# Designing a nanobody against pyridoxamine 5'-phosphate oxidase

The target is pyridoxamine 5'-phosphate oxidase from Actinomycetes.

Target sequence: MSVKVDLDRLSGTLADFTFAYLVTVGDDFRAHTVAVSPVLSGGTFDVGPVGNGTRRNTSAHPDVTLVWPPHDPGGHSLIVDGRGRVDGDAVTVTPVGAVLHRPAPT

Starting nanobody, numbered sequentially rather than by an antibody scheme: QVKLEESGGGLVQAGGSLRLSCAASGRYGDVMEIGWFRQTPGKERELVAAINGRTGGTHYADSVKGRFTISRDNAKSTVYLQMNSLKPEDTAVYYCAALEYLDGKRYWGPGTQVTVSS

Here is the predicted structure of the unmutated complex.
């Protein structure tokens, strides 16, 4: 279940979260996921240095996703979809949309 | 949980056009990427074109850039591949594919044959 998050409220929402995963997609439609500590500044996430596979995916497929897992069990994940850019060994992500997500009750 | 059904394949002469459709049912809003792969006998499926379900960003294989256009109609949960200036080397089975967002699973349609005669 997902609830939209306005992008101008991301700073406040992020206070409940610690680290994230950057999810990128290769030409084989396989997700490549790495742990990152993104910093939001000026409306853009600085994801920091990432490996070669993540950079190749981001250059070829700039539509990427950041996922902050819930801090507490049963809580929401924060999911930010955006456009990635490779700069040297690092990636930045410009958000396009964001949601809070929790698995549907069983 | 995503079910994909292709249509629009067939026989066409070189230089001609076809439009493939992929109807998605189930949880279309949870799809991270949806697009088209193609496969010739004895080879691996190769990506042709993709569109991100949330950002709308598109990606194309170099071999089809400028000739093929991927698009979507979210109201109908349908993705299209407009194939123009077709060449005999475009002959393949075309598969609609989706990458579901949070489970990371790839889903495939049954495929549709495209045959381009010289």
């Amino acid at each position: 279940m997902s609830v939209k998050v306005d992008l101008d409220r991301l700073s406040g929402t992020l206070a409940d979260f610690t680290f994230a995963y950057l999810v990128t997609v290769g030409d084989d439609f396989r997700a490549h996921t790495v742990a990152v500590s993104p910093v939001l500044s000026g409306g853009t996430f600085d994801v920091g240095p990432v490996g070669n596979g993540t950079r190749r995916n981001t250059s070829a497929h700039p539509d990427v996703t950041l996922v902050w897992p819930p801090h507490d069990p049963g809580g929401h994940s924060l999911i930010v979809d955006g456009r990635g850019r490779v700069d040297g060994d690092a990636v930045t992500v410009t958000p396009v949309g964001a949601v809070l997500h929790r698995p549907a009750p069983t | 949980q995503v079910k994909l059904e292709e249509s629009g394949g067939g026989l066409v002469q070189a230089g001609g056009s076809l439009r493939l459709s992929c109807a998605a049912s189930g949880r279309y809003g949870d799809v991270m990427e949806i697009g088209w792969f193609r496969q010739t006998p004895g080879k691996e499926r190769e990506l042709v074109a993709a569109i991100n379900g949330r950002t709308g960003g598109t990606h194309y294989a170099d071999s089809v850039k400028g000739r093929f256009t991927i698009s979507r109609d979210n109201a109908k949960s349908t993705v299209y591949l407009q194939m123009n200036s077709l060449k005999p080397e475009d002959t393949a089975v075309y598969y609609c594919a989706a990458l579901e967002y949070l489970d990371g699973k790839r889903y495939w349609g049954p495929g549709t044959q495209v045959t381009v005669s010289s």

All structures and binding changes described here are computational predictions, not experimental observations.

## The CDR loops around target Phe29 and Asp63

Round 1 makes two substitutions in the binder, p.Gly35Trp in CDR1 and p.Tyr101Trp in CDR3. Gly35 grazes target Phe29, and Tyr101 rests on target Thr65. The pair is predicted to be highly damaging, and the starting design remains the baseline. No reliable complex emerges, so crowding by either large indole ring is only a possibility.

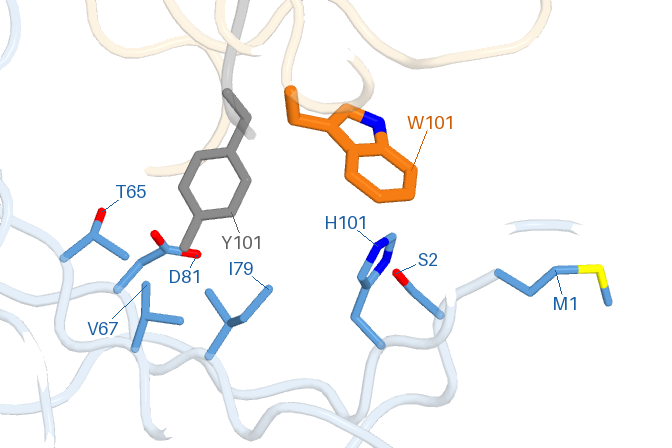
The p.Tyr101Trp substitution laid onto the baseline pose, with the old side chain gray, the new one orange and target residues, including Thr65, Val67 and Ile79, blue. Each close-up shows one of several predicted models, with close polar atoms joined by dashes; the text follows the consensus of the predictions, so the two can differ.

Round 2 introduces p.Ala50Lys in CDR2 and p.Ala97Lys in CDR3. Both alanines lie against target Phe29. The change is predicted to be neutral and is not kept. Both lysines still meet Phe29, while Lys50 hydrogen-bonds to target His61 and Lys97 to the backbone of target Asp28. However, binder Arg106 loses its own bond to that backbone and binder Leu47 leaves Phe29, so gains and losses may cancel.

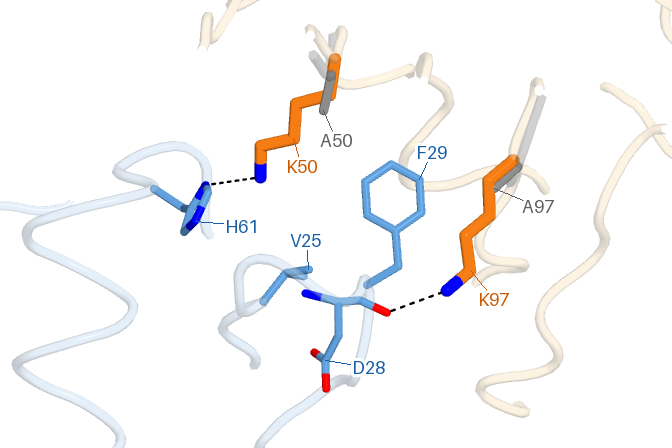
The p.Ala50Lys and p.Ala97Lys substitutions beside target Asp28, Phe29 and His61.

Round 3 alters CDR2 with p.Arg54Lys and p.Thr55Phe. Arg54 forms a salt bridge with target Asp81, while Thr55 hydrogen-bonds to target Asp63 and touches target Asp81 and Val96. The variant is much less likely to bind, by the model, and cannot be placed with confidence. Keeping the positive charge is not enough here, perhaps because lysine lacks arginine's geometry or a phenyl ring suits the acidic patch poorly.

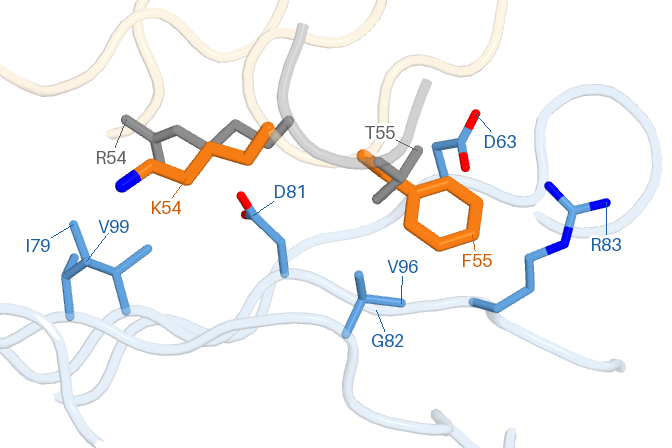
The p.Arg54Lys and p.Thr55Phe substitutions near target Asp63, Asp81 and Val96.

Round 4 pairs p.Glu33Tyr in CDR1 with p.Leu99Ile in CDR3. Both original residues contact target Val25 and Phe29. This design is predicted to bind far more weakly. Its binding geometry is uncertain, though an added ring or a β-branched side chain might fit badly on this shared surface.

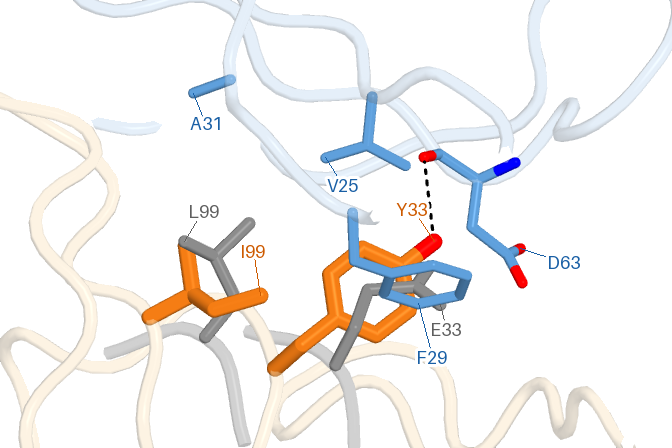
The p.Glu33Tyr and p.Leu99Ile substitutions with target Val25, Phe29 and Ala31.

Round 5 combines p.Asn52Met in CDR2 with p.Leu99Met and p.Leu102Phe in CDR3. Asn52 touches target Asp63, Leu99 sits on target Val25 and Phe29, and Leu102 just reaches target His101. The combination is predicted to be strongly deleterious. Without a dependable structure, the three effects cannot be separated.

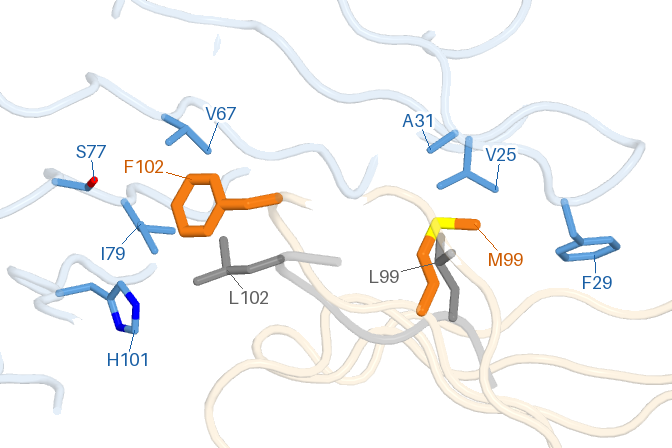
The p.Leu99Met and p.Leu102Phe substitutions amid target Val25, Phe29, Ile79 and His101.

Round 6 changes CDR3 through p.Leu99Phe and p.Arg106Ile. Leu99 contacts target Val25 and Phe29. Arg106 lies along target Phe29 and Arg30, despite the latter's like charge, and bonds to the backbone of target Asp28. The variant is predicted to bind much more weakly, with no clear placement. Isoleucine's side chain cannot supply that hydrogen bond, and phenylalanine may not match leucine's fit.

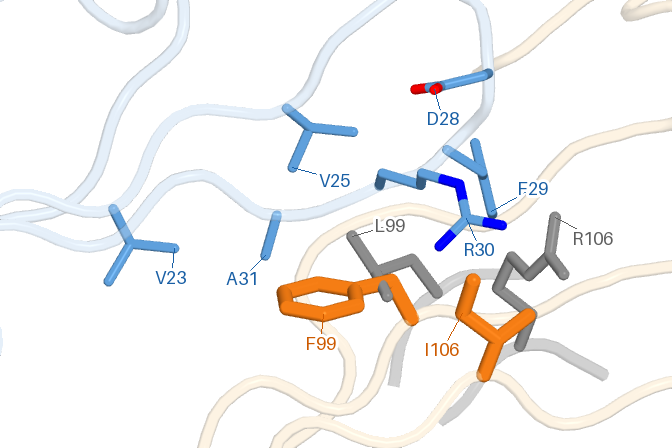
The p.Leu99Phe and p.Arg106Ile substitutions near target Val25, Asp28, Phe29 and Arg30.

Round 7 joins p.Ile34Met in CDR1 to p.Asn52Met and p.Leu102Phe. Ile34 and Leu102 make marginal contact with target Phe29 and His101, respectively, and Asn52 meets target Asp63. The design is less likely to bind, by the model, and yields no trustworthy contacts. The setback is smaller than in round 5, hinting that keeping binder Leu99 or adding Met34 helps.

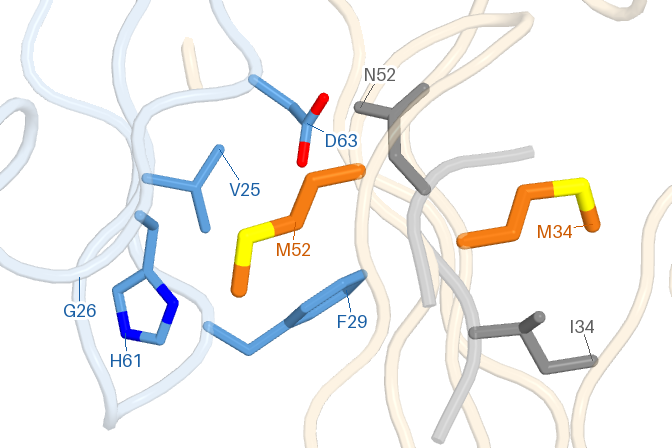
The p.Ile34Met and p.Asn52Met substitutions with target Phe29, His61 and Asp63.

Round 8, still from the starting design, makes p.Glu33Lys and p.Ile34Met in CDR1 and p.Gly57Asn in CDR2. Glu33 rests on target Val25 and Phe29, Ile34 skims Phe29, and Gly57 hardly reaches target Asp63. The set is predicted to be beneficial and becomes the baseline.

Lys33 retains the packing and adds a salt bridge to Asp63, which also accepts hydrogen bonds from binder Asn57 and Asn52. Met34 stays peripheral. Giving this carboxylate a positive partner and new donors plausibly explains the gain, although no single substitution is isolated.

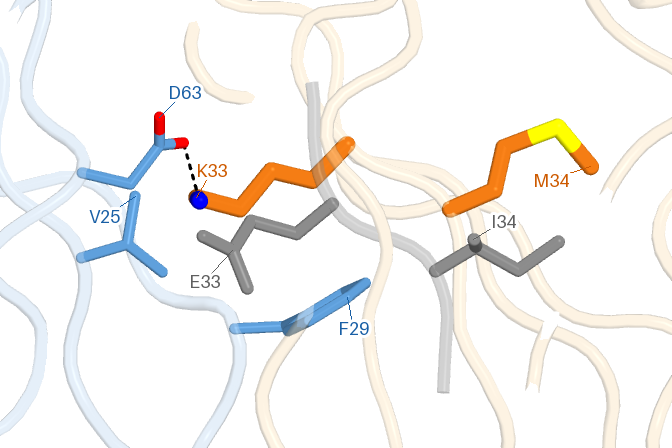
The p.Glu33Lys and p.Ile34Met substitutions beside target Val25, Phe29 and Asp63.

Round 9 tests p.Asn52Leu and p.Thr55Asn. In the new baseline, Asn52 hydrogen-bonds to target Asp63, and Thr55 leans on target Asp81 and Val96. The pair is predicted to be very damaging and is dropped. No convincing complex is available to explain this, although threonine's compact, branched shape may matter at position 55.

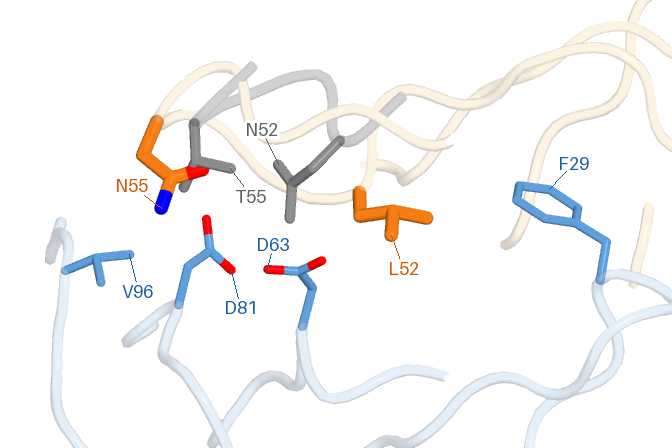
The p.Asn52Leu and p.Thr55Asn substitutions near target Asp63, Asp81 and Val96.

## CDR3 and the target's strand surface

Round 10 brings together p.Asn52Met and p.Tyr101Leu. Asn52 bonds to target Asp63, while Tyr101 now lies on target Val67 and Ile79. The variant is predicted to bind much more tightly, and both substitutions enter the baseline.

Leu101 nestles among target Val23, Thr65, Val67 and Ile79, Met52 touches Asp63 without a hydrogen bond, and binder Arg54 reaches target Val99. Meanwhile, binder Lys33 loses its salt bridge and its contact with target Val25, and binder Leu99 leaves target Phe29. A better aliphatic fit on these largely nonpolar strands may outweigh the losses, but the credit belongs to the pair.

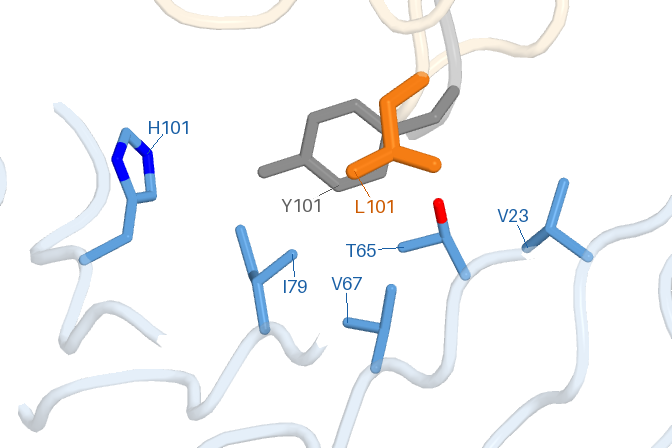
The p.Tyr101Leu substitution among target Val23, Thr65, Val67 and Ile79.

Round 11 makes p.Thr58Ser in CDR2 and p.Leu102Phe. Thr58 only brushes target Asp63, as Leu102 does target Val67 and His101. The result is more likely to bind, by the model, and is the new baseline. Phe102 settles against target Ile79 and His101, binder Met32 gains target Thr65, and Ser58 has no lasting target contact. The ring probably covers surface that leucine scarcely reaches, though an indirect contribution from serine remains possible.

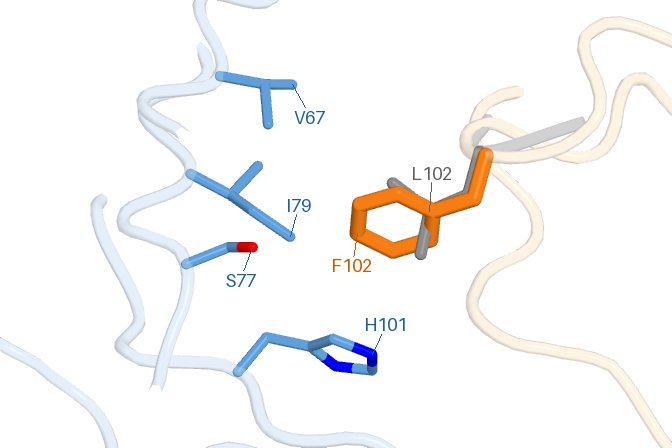
The p.Leu102Phe substitution beside target Val67, Ile79 and His101.

Round 12 couples p.His59Phe in CDR2 with p.Phe102Leu. His59 rests against target His61, and Phe102 against target Ile79 and His101. The change is predicted to be deleterious. Phe59 preserves the His61 contact, but Leu102 makes only glancing contacts and binder Met32 loses target Thr65. This mirrors round 11 and supports a role for the ring at 102, again without isolating it.

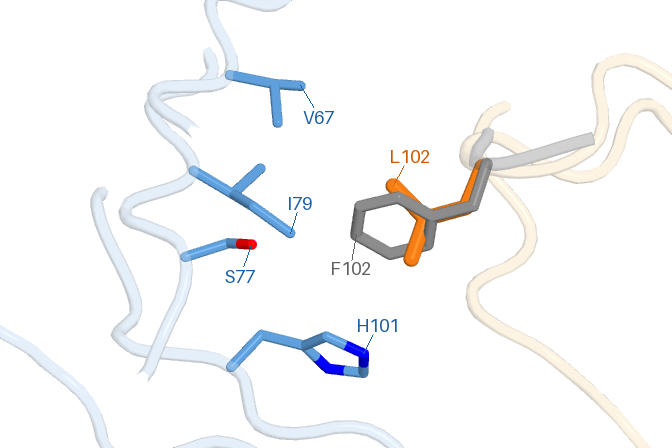
The p.Phe102Leu substitution beside target Val67, Ile79 and His101.

Round 13 introduces p.Gly35Pro and p.Arg106Tyr. Gly35 sits at the edge of target Phe29, while Arg106 contacts target Phe29 and Arg30 and bonds to the backbone of target Asp28. The design is far less likely to bind, by the model, and has no well-defined position on the target. Proline could distort the binder's backbone, and tyrosine may not reproduce arginine's hydrogen bond.

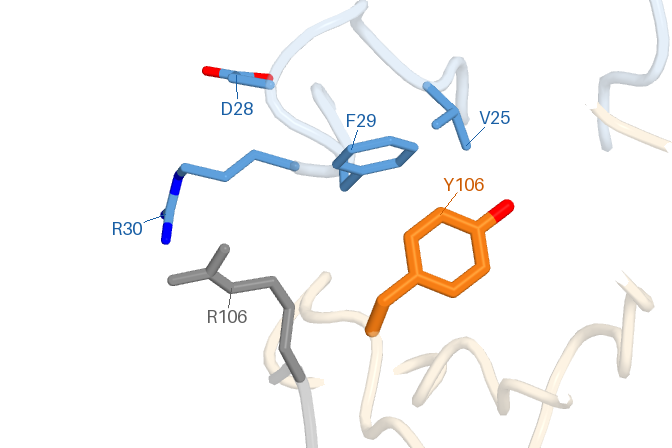
The p.Arg106Tyr substitution near target Asp28, Phe29 and Arg30.

Round 14 tries p.Met34Tyr and p.Leu101Asp. Met34 grazes target Phe29, and Leu101 engages target Val23, Thr65, Val67 and Ile79. The variant is predicted to bind more weakly. Tyr34 remains marginal, Asp101 makes no stable target contact, and binder Leu99 loses target Ala31. Binder Arg54 shifts its packing from target Val99 to Asp81, and binder His59 gains a hydrogen bond to target His61. The likeliest cost is offering a carboxylate, which prefers water, to a nonpolar patch.

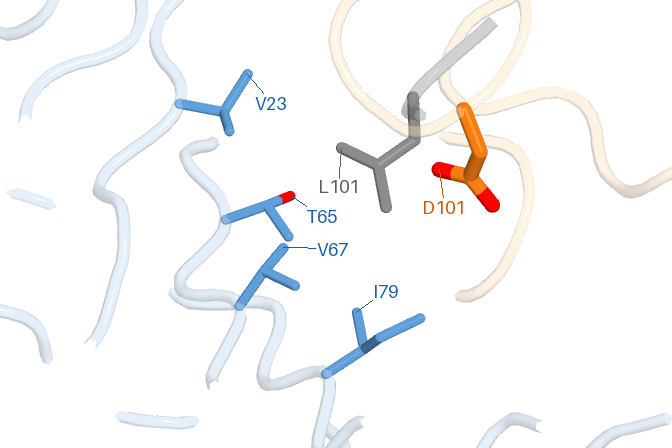
The p.Leu101Asp substitution with target Val23, Thr65, Val67 and Ile79.

## The loops around target Ile79 and Asp81

Round 15 applies p.Lys33Leu and p.Arg54Ile to the baseline from round 11. Lys33 touches target Phe29, while Arg54 pairs with target Asp81 and lies on target Val99. The substitutions are predicted to be severely damaging. The complex is unresolved, but isoleucine cannot form the salt bridge, which may account for part of the loss.

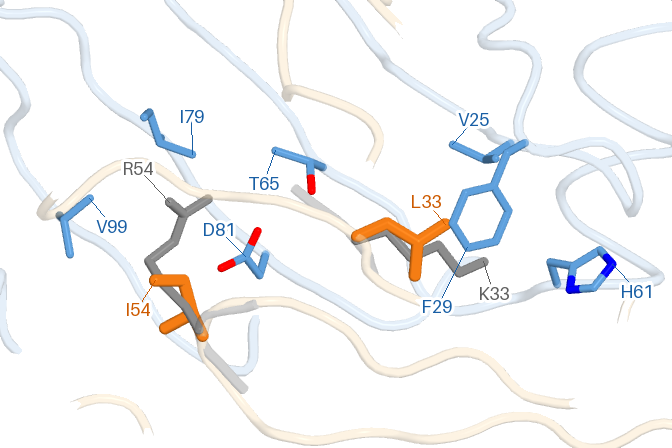
The p.Lys33Leu and p.Arg54Ile substitutions laid onto the baseline pose, near target Phe29, Asp81 and Val99.

Round 16 combines p.Gly35Asn with p.Phe102Leu. Gly35 has slight contact with target Phe29, and Phe102 covers target Ile79 and His101. This design is predicted to bind far more weakly, and no credible arrangement is found. Round 12 removes the same ring at less cost, which suggests that position 35 has little room for a side chain.

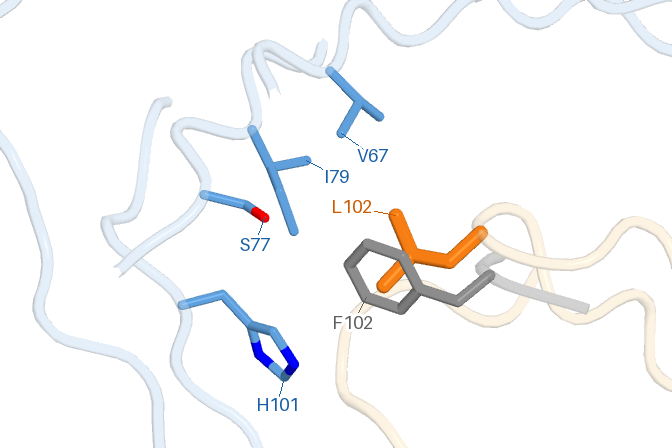
The p.Phe102Leu substitution laid onto the baseline pose, with target Val67, Ile79 and His101.

Round 17 makes p.Asn57Arg and p.Leu101Gly. Asn57 hydrogen-bonds to target Asp63, and Leu101 spans target Val23, Thr65, Val67 and Ile79. The pair is predicted to be highly deleterious. New contacts cannot be assigned, but glycine has no side chain to fill the patch, and arginine may be too long to stand in for asparagine.

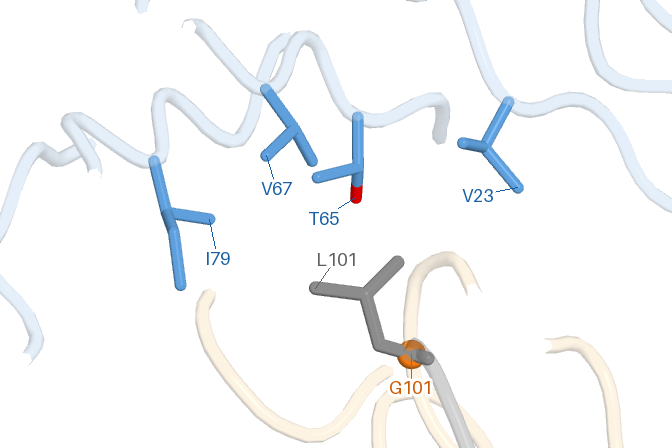
The p.Leu101Gly substitution laid onto the baseline pose, among target Val23, Thr65, Val67 and Ile79.

Round 18 tests p.Arg54Lys, p.Phe102Trp and p.Arg106Pro. Arg54 engages target Asp81 and Val99, Phe102 meets target Ile79 and His101, and Arg106 runs along target Asp28, Phe29 and Arg30. The variant is much less likely to bind, by the model. With three contact sites altered and no reliable structure, the cause remains open.

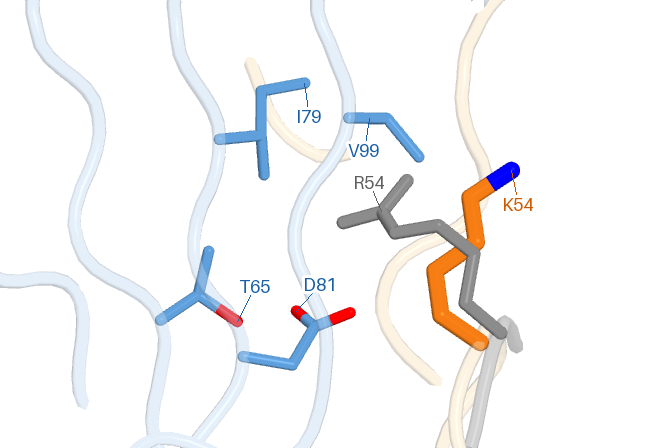
The p.Arg54Lys substitution laid onto the baseline pose, near target Ile79, Asp81 and Val99.

Round 19 pairs p.Arg54Asn with p.Ala98Leu in CDR3. Arg54 bridges to target Asp81 and touches target Val99, whereas Ala98 only skims target Phe29. The change is predicted to be strongly damaging. The binder shifts, leaving Asn54 on target Ile79 without a salt bridge and Leu98 still peripheral. Binder Asp30 and Leu99 gain target His101 and Phe29, respectively, but binder Met32 loses target Val23, Val25 and Thr65. Losing both a charge pair and nonpolar packing probably outweighs the new contacts.

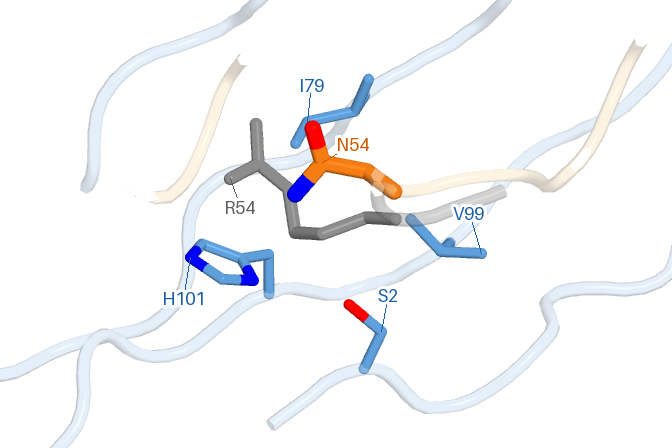
The p.Arg54Asn substitution, with the baseline binder laid onto the new pose, near target Ile79, Val99 and His101.

## The interface as a whole

The best design is the baseline from round 11, which is predicted to bind much more tightly than the start through a confidently modelled interface. It carries p.Glu33Lys, p.Ile34Met, p.Asn52Met, p.Gly57Asn, p.Thr58Ser, p.Tyr101Leu and p.Leu102Phe.

Final sequence: QVKLEESGGGLVQAGGSLRLSCAASGRYGDVMKMGWFRQTPGKERELVAAIMGRTGNSHYADSVKGRFTISRDNAKSTVYLQMNSLKPEDTAVYYCAALELFDGKRYWGPGTQVTVSS

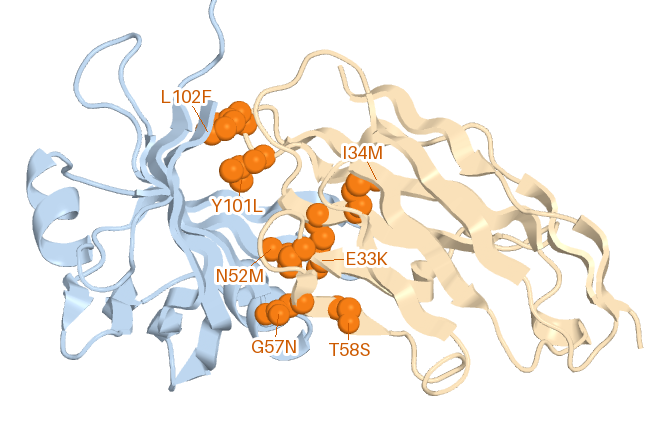
The whole final complex, with the target pale blue, the binder pale orange and side chains that differ from the start as orange spheres.

The predictions favor well-fitted nonpolar side chains over the target's strands. Binder Leu101 covers target Val23, Thr65, Val67 and Ile79, and binder Phe102 extends that cover to target His101. Binder Met32 and Leu99 pack around target Val25, while binder Lys33, Phe37, Leu47, Ala50 and Ala97 surround target Phe29.

They also favor specific partners for the target's aspartates: arginine at binder position 54 for Asp81, with threonine beside it at 55, asparagine at 57 for Asp63, and arginine at 106 for the Asp28 backbone. Not every polar contact is needed, since the best design gives up the hydrogen bond at 52 and the salt bridge at 33.

The predictions disfavor designs that replace binder Gly35, Arg54, Thr55, Leu99 or Arg106, put aspartate, glycine or tryptophan at 101, or return 102 to leucine. Because every round changes several residues, these are patterns across combinations rather than isolated effects.